Designing a nanobody against prefoldin subunit 1

How does a binder grip a surface where oily side chains lie beside charges and amides? Nonpolar groups favor burial, while polar groups need partners to replace the water they lose. The helices and C-terminal tail of Micromonas prefoldin subunit 1 pose both problems at once. Every structure and binding outcome here comes from computation, and none is measured.

The target sequence: MAASEESDAMKQFKELQSKYIETTQRNKRLKDIVLKSKQDIHRAALTGTELSNLPEDIPCYEPVGRSFIREPVATIMSKLQDTVKKAGEEIEKAEGQSVHLQKVLNETETNIRELLAANPGLQEELMKNGYVQ

The starting nanobody: EVQLVESGGGLVQPGGSLRLSCAASGFTVYDYWMSWVRQAPGKGLEWVSYIPEGTDSTNYADSVKGRFTISRDNSKNTLYLQMNSLRAEDTASYYCARLSNPVTMEYVWGQGTLVTVSS

Backbone model:
């Protein structure tokens, strides 16, 4: 038997608050993915610019662990193009998900405001339990 | 800069009346959930009244229903609390509060105005 009894409105408030926090954290992770993917594109663009100044037949070497392997300039350029394409696709996917999560955040906040308006006792309960900041 | 400035508190006899004012700046009172909250000496915060954003719906604590009236004047950007039939237990510091974040229950608070109800 629990020592405290919460109103149904308080239980609903905690569920909505938890959903808002979880959705915010997920949206932050998506924004971090976008930032990293943009950095990948930027690095690839810098490398591609340097390679475009070299003759096509000049030997180039890629690090592989603690070693290097020889690669044609054209192969390295193709890998850079693939990196840019994949990072761009990741950005589009993450931004689309982030737009959806922002809608969920707005709806959740609205639901909290409606819960407060419909339940005057909830405000008093929140104050007594130290939720008001 | 967001600010709330209360005025109108003072000493009043039981059965008397006072009108508290809360002048708001830096935001529009009509657009926010506005509240009056009081704190009696040595006690915790007690919710008194609120008016949700964009509405004329008013709500009151049972202890003040029928005696207190919350209102706002949008042309003056000011929130009011009309307090009638005052009792000794109404003695408190009265705060105007704007709900800033309903998820975290974060408010912007005024500095408060003291109401003393005594013979």

Numbering runs sequentially along each chain, without an antibody scheme. At the start, the binder's CDR3 reaches from the target's helices to its tail, CDR1 and CDR2 meet the stretch from R113 to Q123, and framework residues cover target M127 and V132. Each candidate is made from, and compared with, the best design so far, which we call the working design.

1. Is the effect of Y50L with N59L on affinity positive, negative, or null? Strongly negative, by prediction. In the binder's CDR2, Y50 rests against target Q123 and N59 grazes P120. Two leucines remove polar groups that may suit this neighborhood, but the candidate has no reliable pose from which to read a cause.

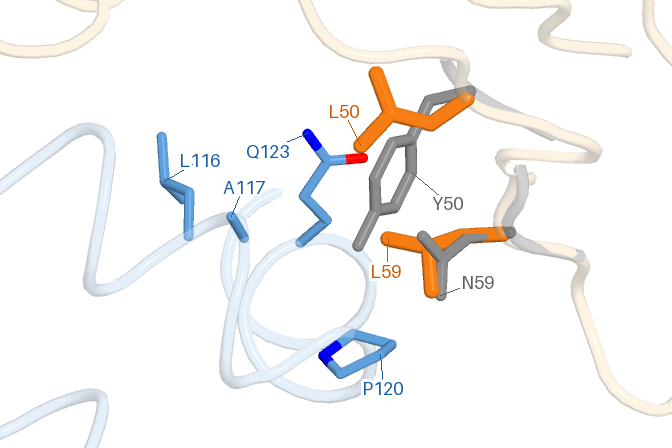
Y50L and N59L near target L116, A117, P120 and Q123, with old side chains gray, new ones orange and target residues blue. The close-ups each come from a single predicted structure, whose polar contacts are dashed; the discussion ignores those that don't recur across predictions.

2. Do N59L and V103L compromise binding? Yes, predicted binding suffers badly. V103 in CDR3 fits against target Y20 and I112 while its backbone hydrogen-bonds to Q17. Leucine branches farther from the backbone and might fit less well, but the candidate cannot be placed confidently, and N59L may share the blame.

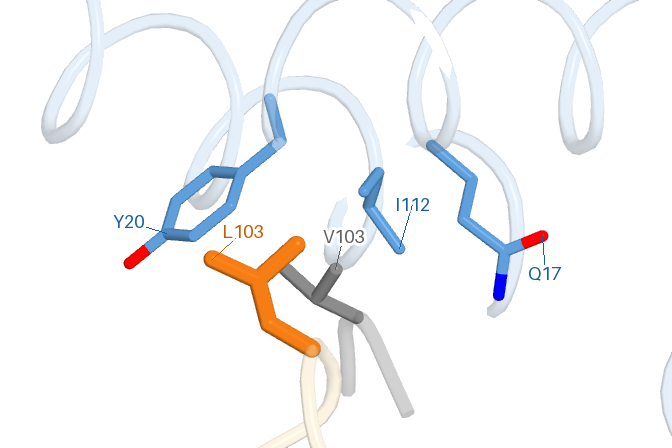
V103L beside target Q17, Y20 and I112.

3. Can you tell me whether T104V with M105F improves or worsens binding? It worsens modelled binding greatly, leaving no dependable pose. Both original CDR3 residues make backbone hydrogen bonds with target Q133, and M105 nestles among F13, L116, L126 and V132. A rigid ring may not fit where flexible methionine does, though the two replacements cannot be separated.

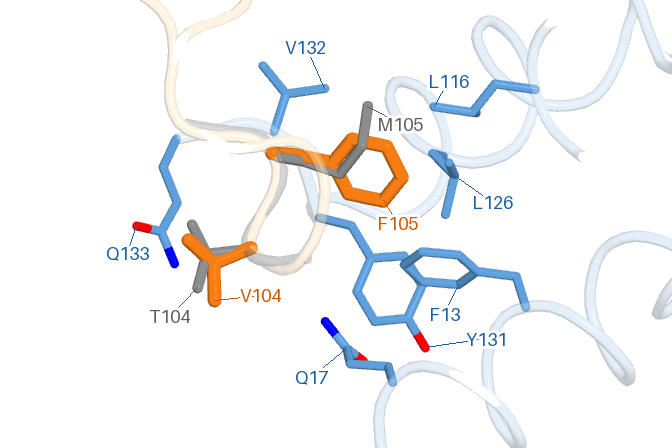
T104V and M105F among target F13, L116, L126, V132 and Q133.

4. Does the candidate with P102L and V103I bind less or more avidly than the working design? More avidly, the prediction says. In CDR3, P102 touches target E109 and R113; leucine keeps both and adds I112 and L116, plausibly burying more nonpolar surface. I103 retains Q17 and Y20 but gives up I112. Elsewhere, binder Y107 gains a hydrogen bond to Q123, while T104 loses its bond to Q133. Both replacements carry forward.

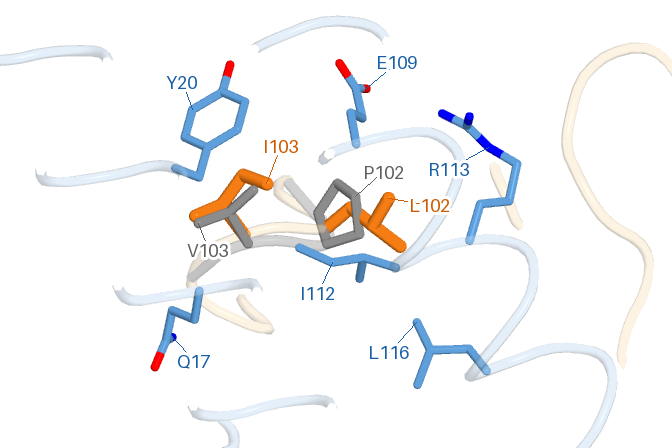
P102L and V103I against target Q17, Y20, E109, I112, R113 and L116.

5. Is binding better after L99D and L102F, or not? It is predicted to be far worse. L99 in CDR3 only brushes target L116, whereas L102 lies along the helix from E109 to L116. Aspartate may bring charge into nonpolar surroundings, or phenylalanine may crowd the helix; without a trustworthy pose, both remain guesses.

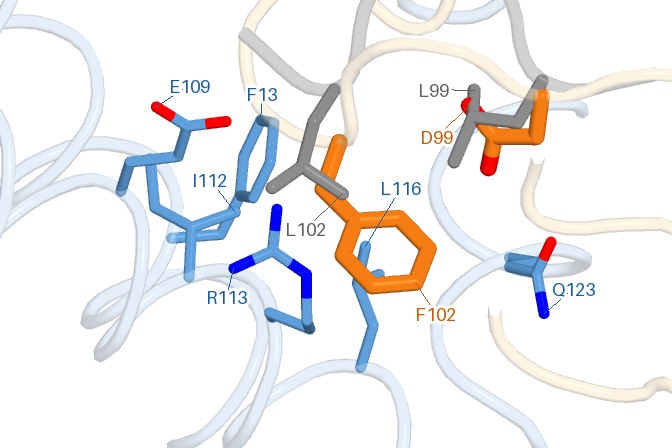
L99D and L102F near target F13, E109, I112, R113 and L116.

6. Is the effect of E53R with E106D positive, negative, or null? The computed effect is sharply negative, with no settled pose. E53 in CDR2 forms a salt bridge with target R113, so arginine would presumably turn attraction into repulsion. Shortening E106 in CDR3 may also disturb its contact with target Q133.

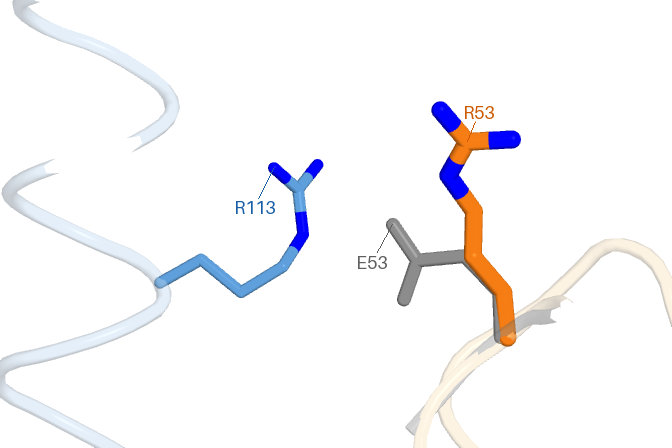
E53R beside target R113.

7. Would you say E53W and L102V compromise binding? They don't; they are predicted to strengthen it. W53 gives up the salt bridge yet still lies against target R113, perhaps because an aromatic face suits arginine's flat, charged end. The smaller V102 keeps all of leucine's partners. Binder W33 gains a hydrogen bond to Q123, as W47 loses its bonds to Q123 and E124. Both replacements stay, with the credit undivided.

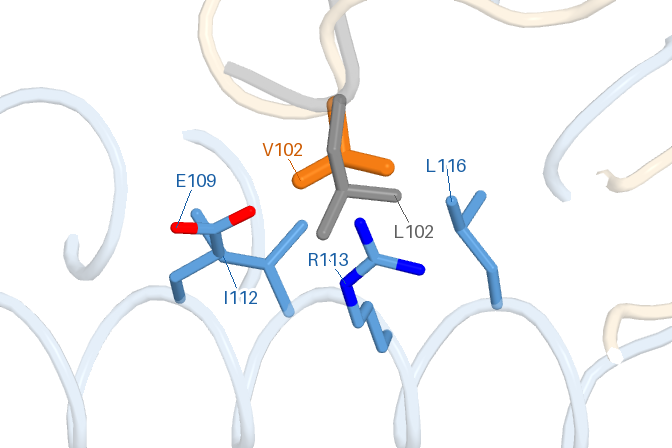
L102V against target E109, I112, R113 and L116.

8. Do I103V and M105G improve or worsen binding? They worsen it greatly in the model. Glycine preserves the backbone hydrogen bond with target Q133 but abandons methionine's contacts with F13, L116 and L126, and binder V102 loses L116. V103 keeps Q17 and Y20, trading E109 for I112. The emptied hydrophobic patch is a likely cause, though valine may contribute.

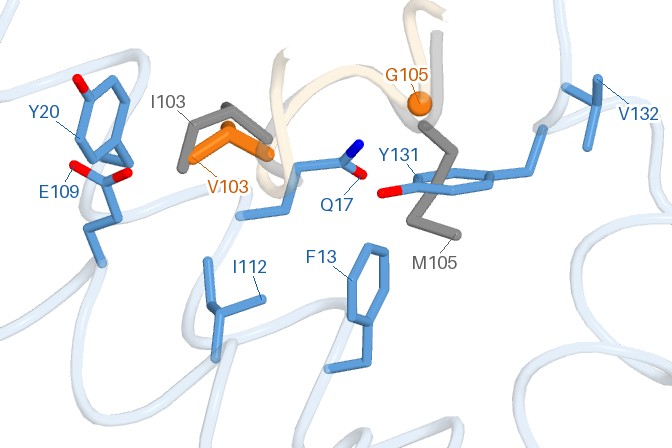
I103V and M105G near target F13, Q17, Y20, I112 and V132.

9. May I ask whether the candidate with Y50F and I103L binds less or more avidly? Far less avidly, as computed, and its placement is uncertain. Binder Y50 now only skims target P120 and Q123, while I103 contacts Q17, Y20 and E109. Leucine at 103 again accompanies a loss, hinting that branching near the backbone matters, although the missing tyrosine hydroxyl could count too.

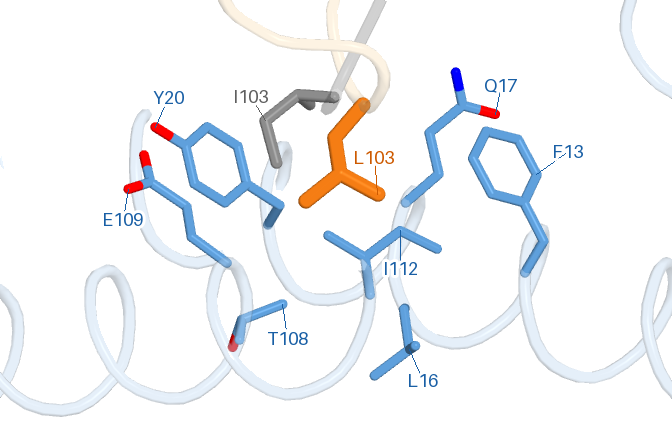
I103L among target Q17, Y20, E109 and I112.

10. Is binding better after W33T and I103H, or not? It is expected to be much worse, and no convincing pose emerges. W33 in CDR1 covers target L116 and A117 and hydrogen-bonds to Q123, a span threonine probably cannot match. Histidine, meanwhile, puts a polar ring where isoleucine meets target Y20. Either could be responsible.

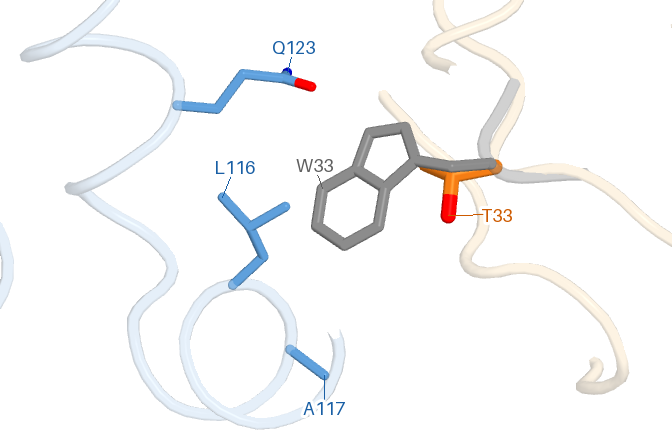
W33T beside target L116, A117 and Q123.

11. Is the effect of W53F with I103V positive, negative, or null? Strongly negative for predicted affinity. Yet F53 still lies against target R113, and V103 keeps Q17 and Y20, losing only E109. Both side chains are smaller and may bury less surface, but the contacts do not explain so large a drop.

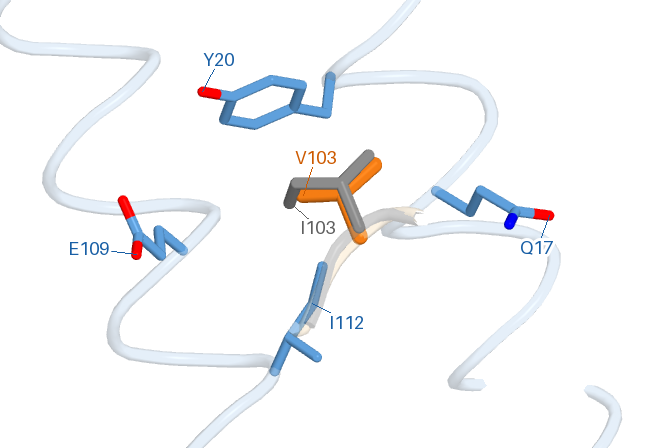
I103V beside target Q17, Y20, E109 and I112.

12. Can you tell me if L99W and I103Q compromise binding? Yes, modelled binding weakens. W99 reaches target F13, I112 and L116, where leucine hardly met L116. But Q103 keeps no steady contact, forfeiting Q17, Y20 and E109, and the binder adopts a different pose. The new packing apparently fails to repay what is lost.

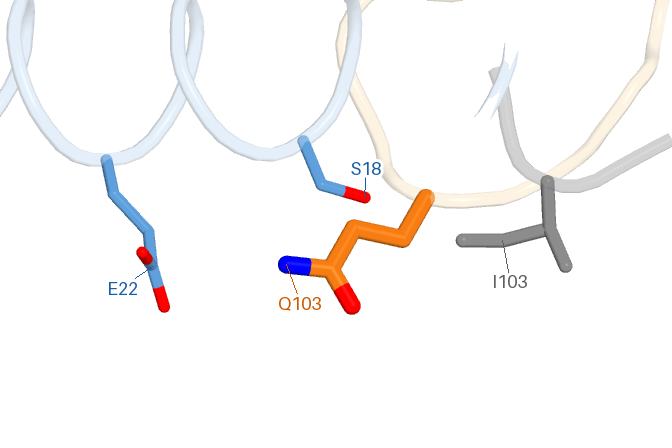
I103Q shown with target S18 and E22.

13. Do W33Y and Y50G improve or worsen binding? They improve it, by prediction. Y33 keeps a hydrogen bond and packing with target Q123 but releases L116 and A117, and G50 has no stable contact. The gains lie nearby: binder W47 meets P120 and regains its hydrogen bond to Q123, and P52 meets A117, although I103 loses E109. Less bulk may let these neighbors settle closer. Both replacements join the working design.

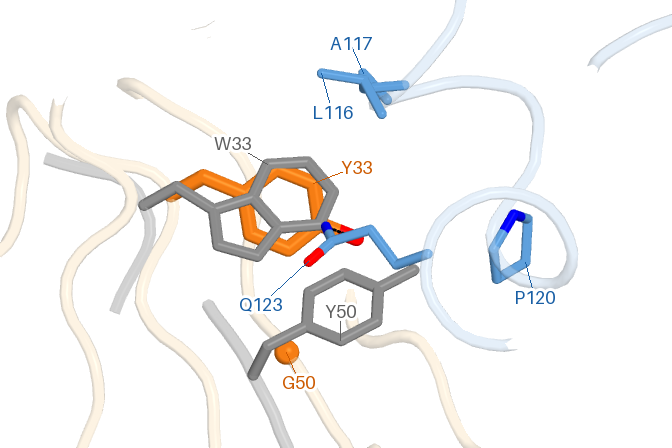
W33Y and Y50G near target L116, A117, P120 and Q123.

14. Does the candidate with E106D and Y107R bind less or more avidly? Much less avidly, we predict, with no clear pose. In CDR3, E106 touches target Q133, while Y107 hydrogen-bonds to Q123, lies on M127 and V132, and pairs backbones with Q133. Arginine probably suits that nonpolar ledge poorly, but E106D also appears in the loss in candidate 6.

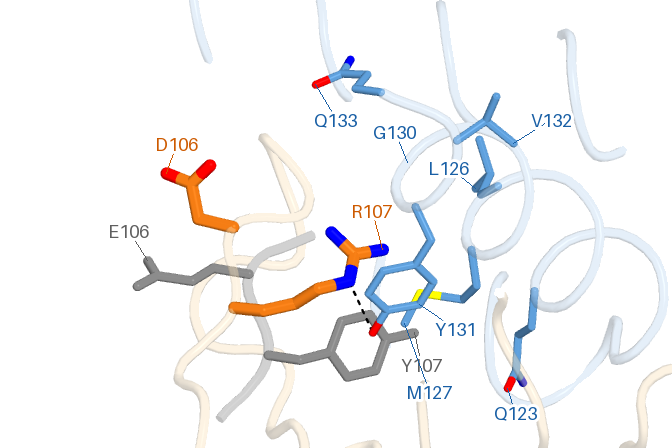
E106D and Y107R near target Q123, M127, V132 and Q133.

15. Is binding better after W53R and L99V, or not? Predicted binding is far worse. Binder W53 now covers target R113 and L116, whereas L99 makes only glancing contact with L116. Arginine facing arginine again suggests repulsion, though the pose is unreliable and valine could alter the shape of CDR3.

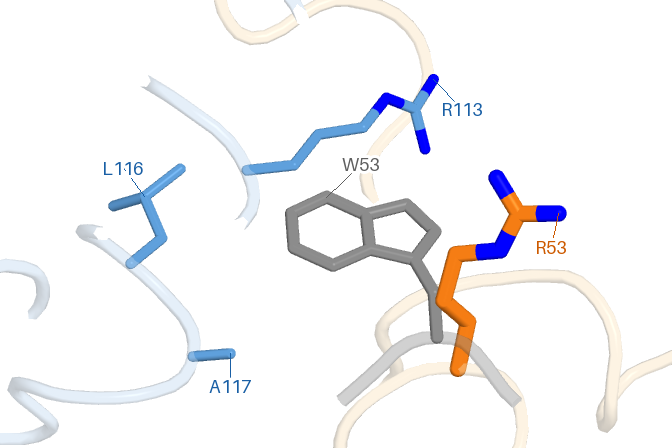
W53R beside target R113, L116 and A117.

The best design overall is candidate 13, which differs from the start by W33Y, Y50G, E53W, P102V and V103I. Its predicted binding is far better than the starting nanobody's, and its interface is modelled with confidence.

Its sequence: EVQLVESGGGLVQPGGSLRLSCAASGFTVYDYYMSWVRQAPGKGLEWVSGIPWGTDSTNYADSVKGRFTISRDNSKNTLYLQMNSLRAEDTASYYCARLSNVITMEYVWGQGTLVTVSS

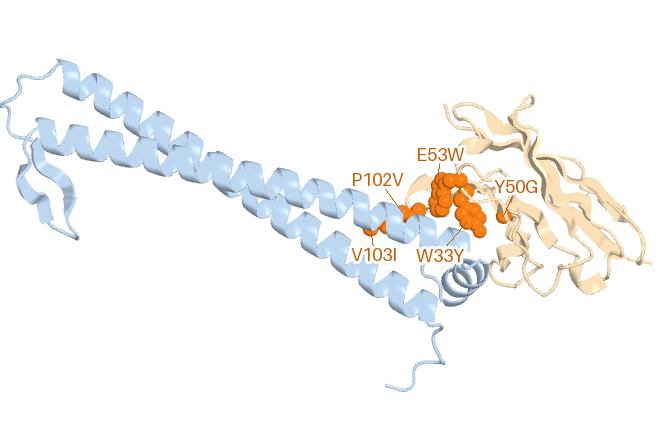
The final complex, with the target pale blue, the binder pale orange and side chains that differ from the start as orange spheres.

What, then, does this target want? Since every replacement comes paired with another, preferences at single positions are inferences. The predictions favor an aliphatic core in CDR3: valine or leucine at 102 against target I112 and L116, isoleucine at 103 against Y20, and methionine at 105 among F13, L116 and L126. Binder Y107 covers M127 and V132, and joins M105 in backbone hydrogen bonds with the target's terminal Q133.

Around that core, they favor tryptophan at 53 against target R113, and hydrogen-bonding aromatics at 33 and 47 beside Q123, with tyrosine at 33 accompanied by glycine at 50. They argue against arginine at 53 or 107, phenylalanine at 102, glycine or phenylalanine at 105, and any tested departure from isoleucine at 103. Added hydrophobicity alone is not enough: the predictions favor side chains shaped for their patch, with partners preserved for the target's amides.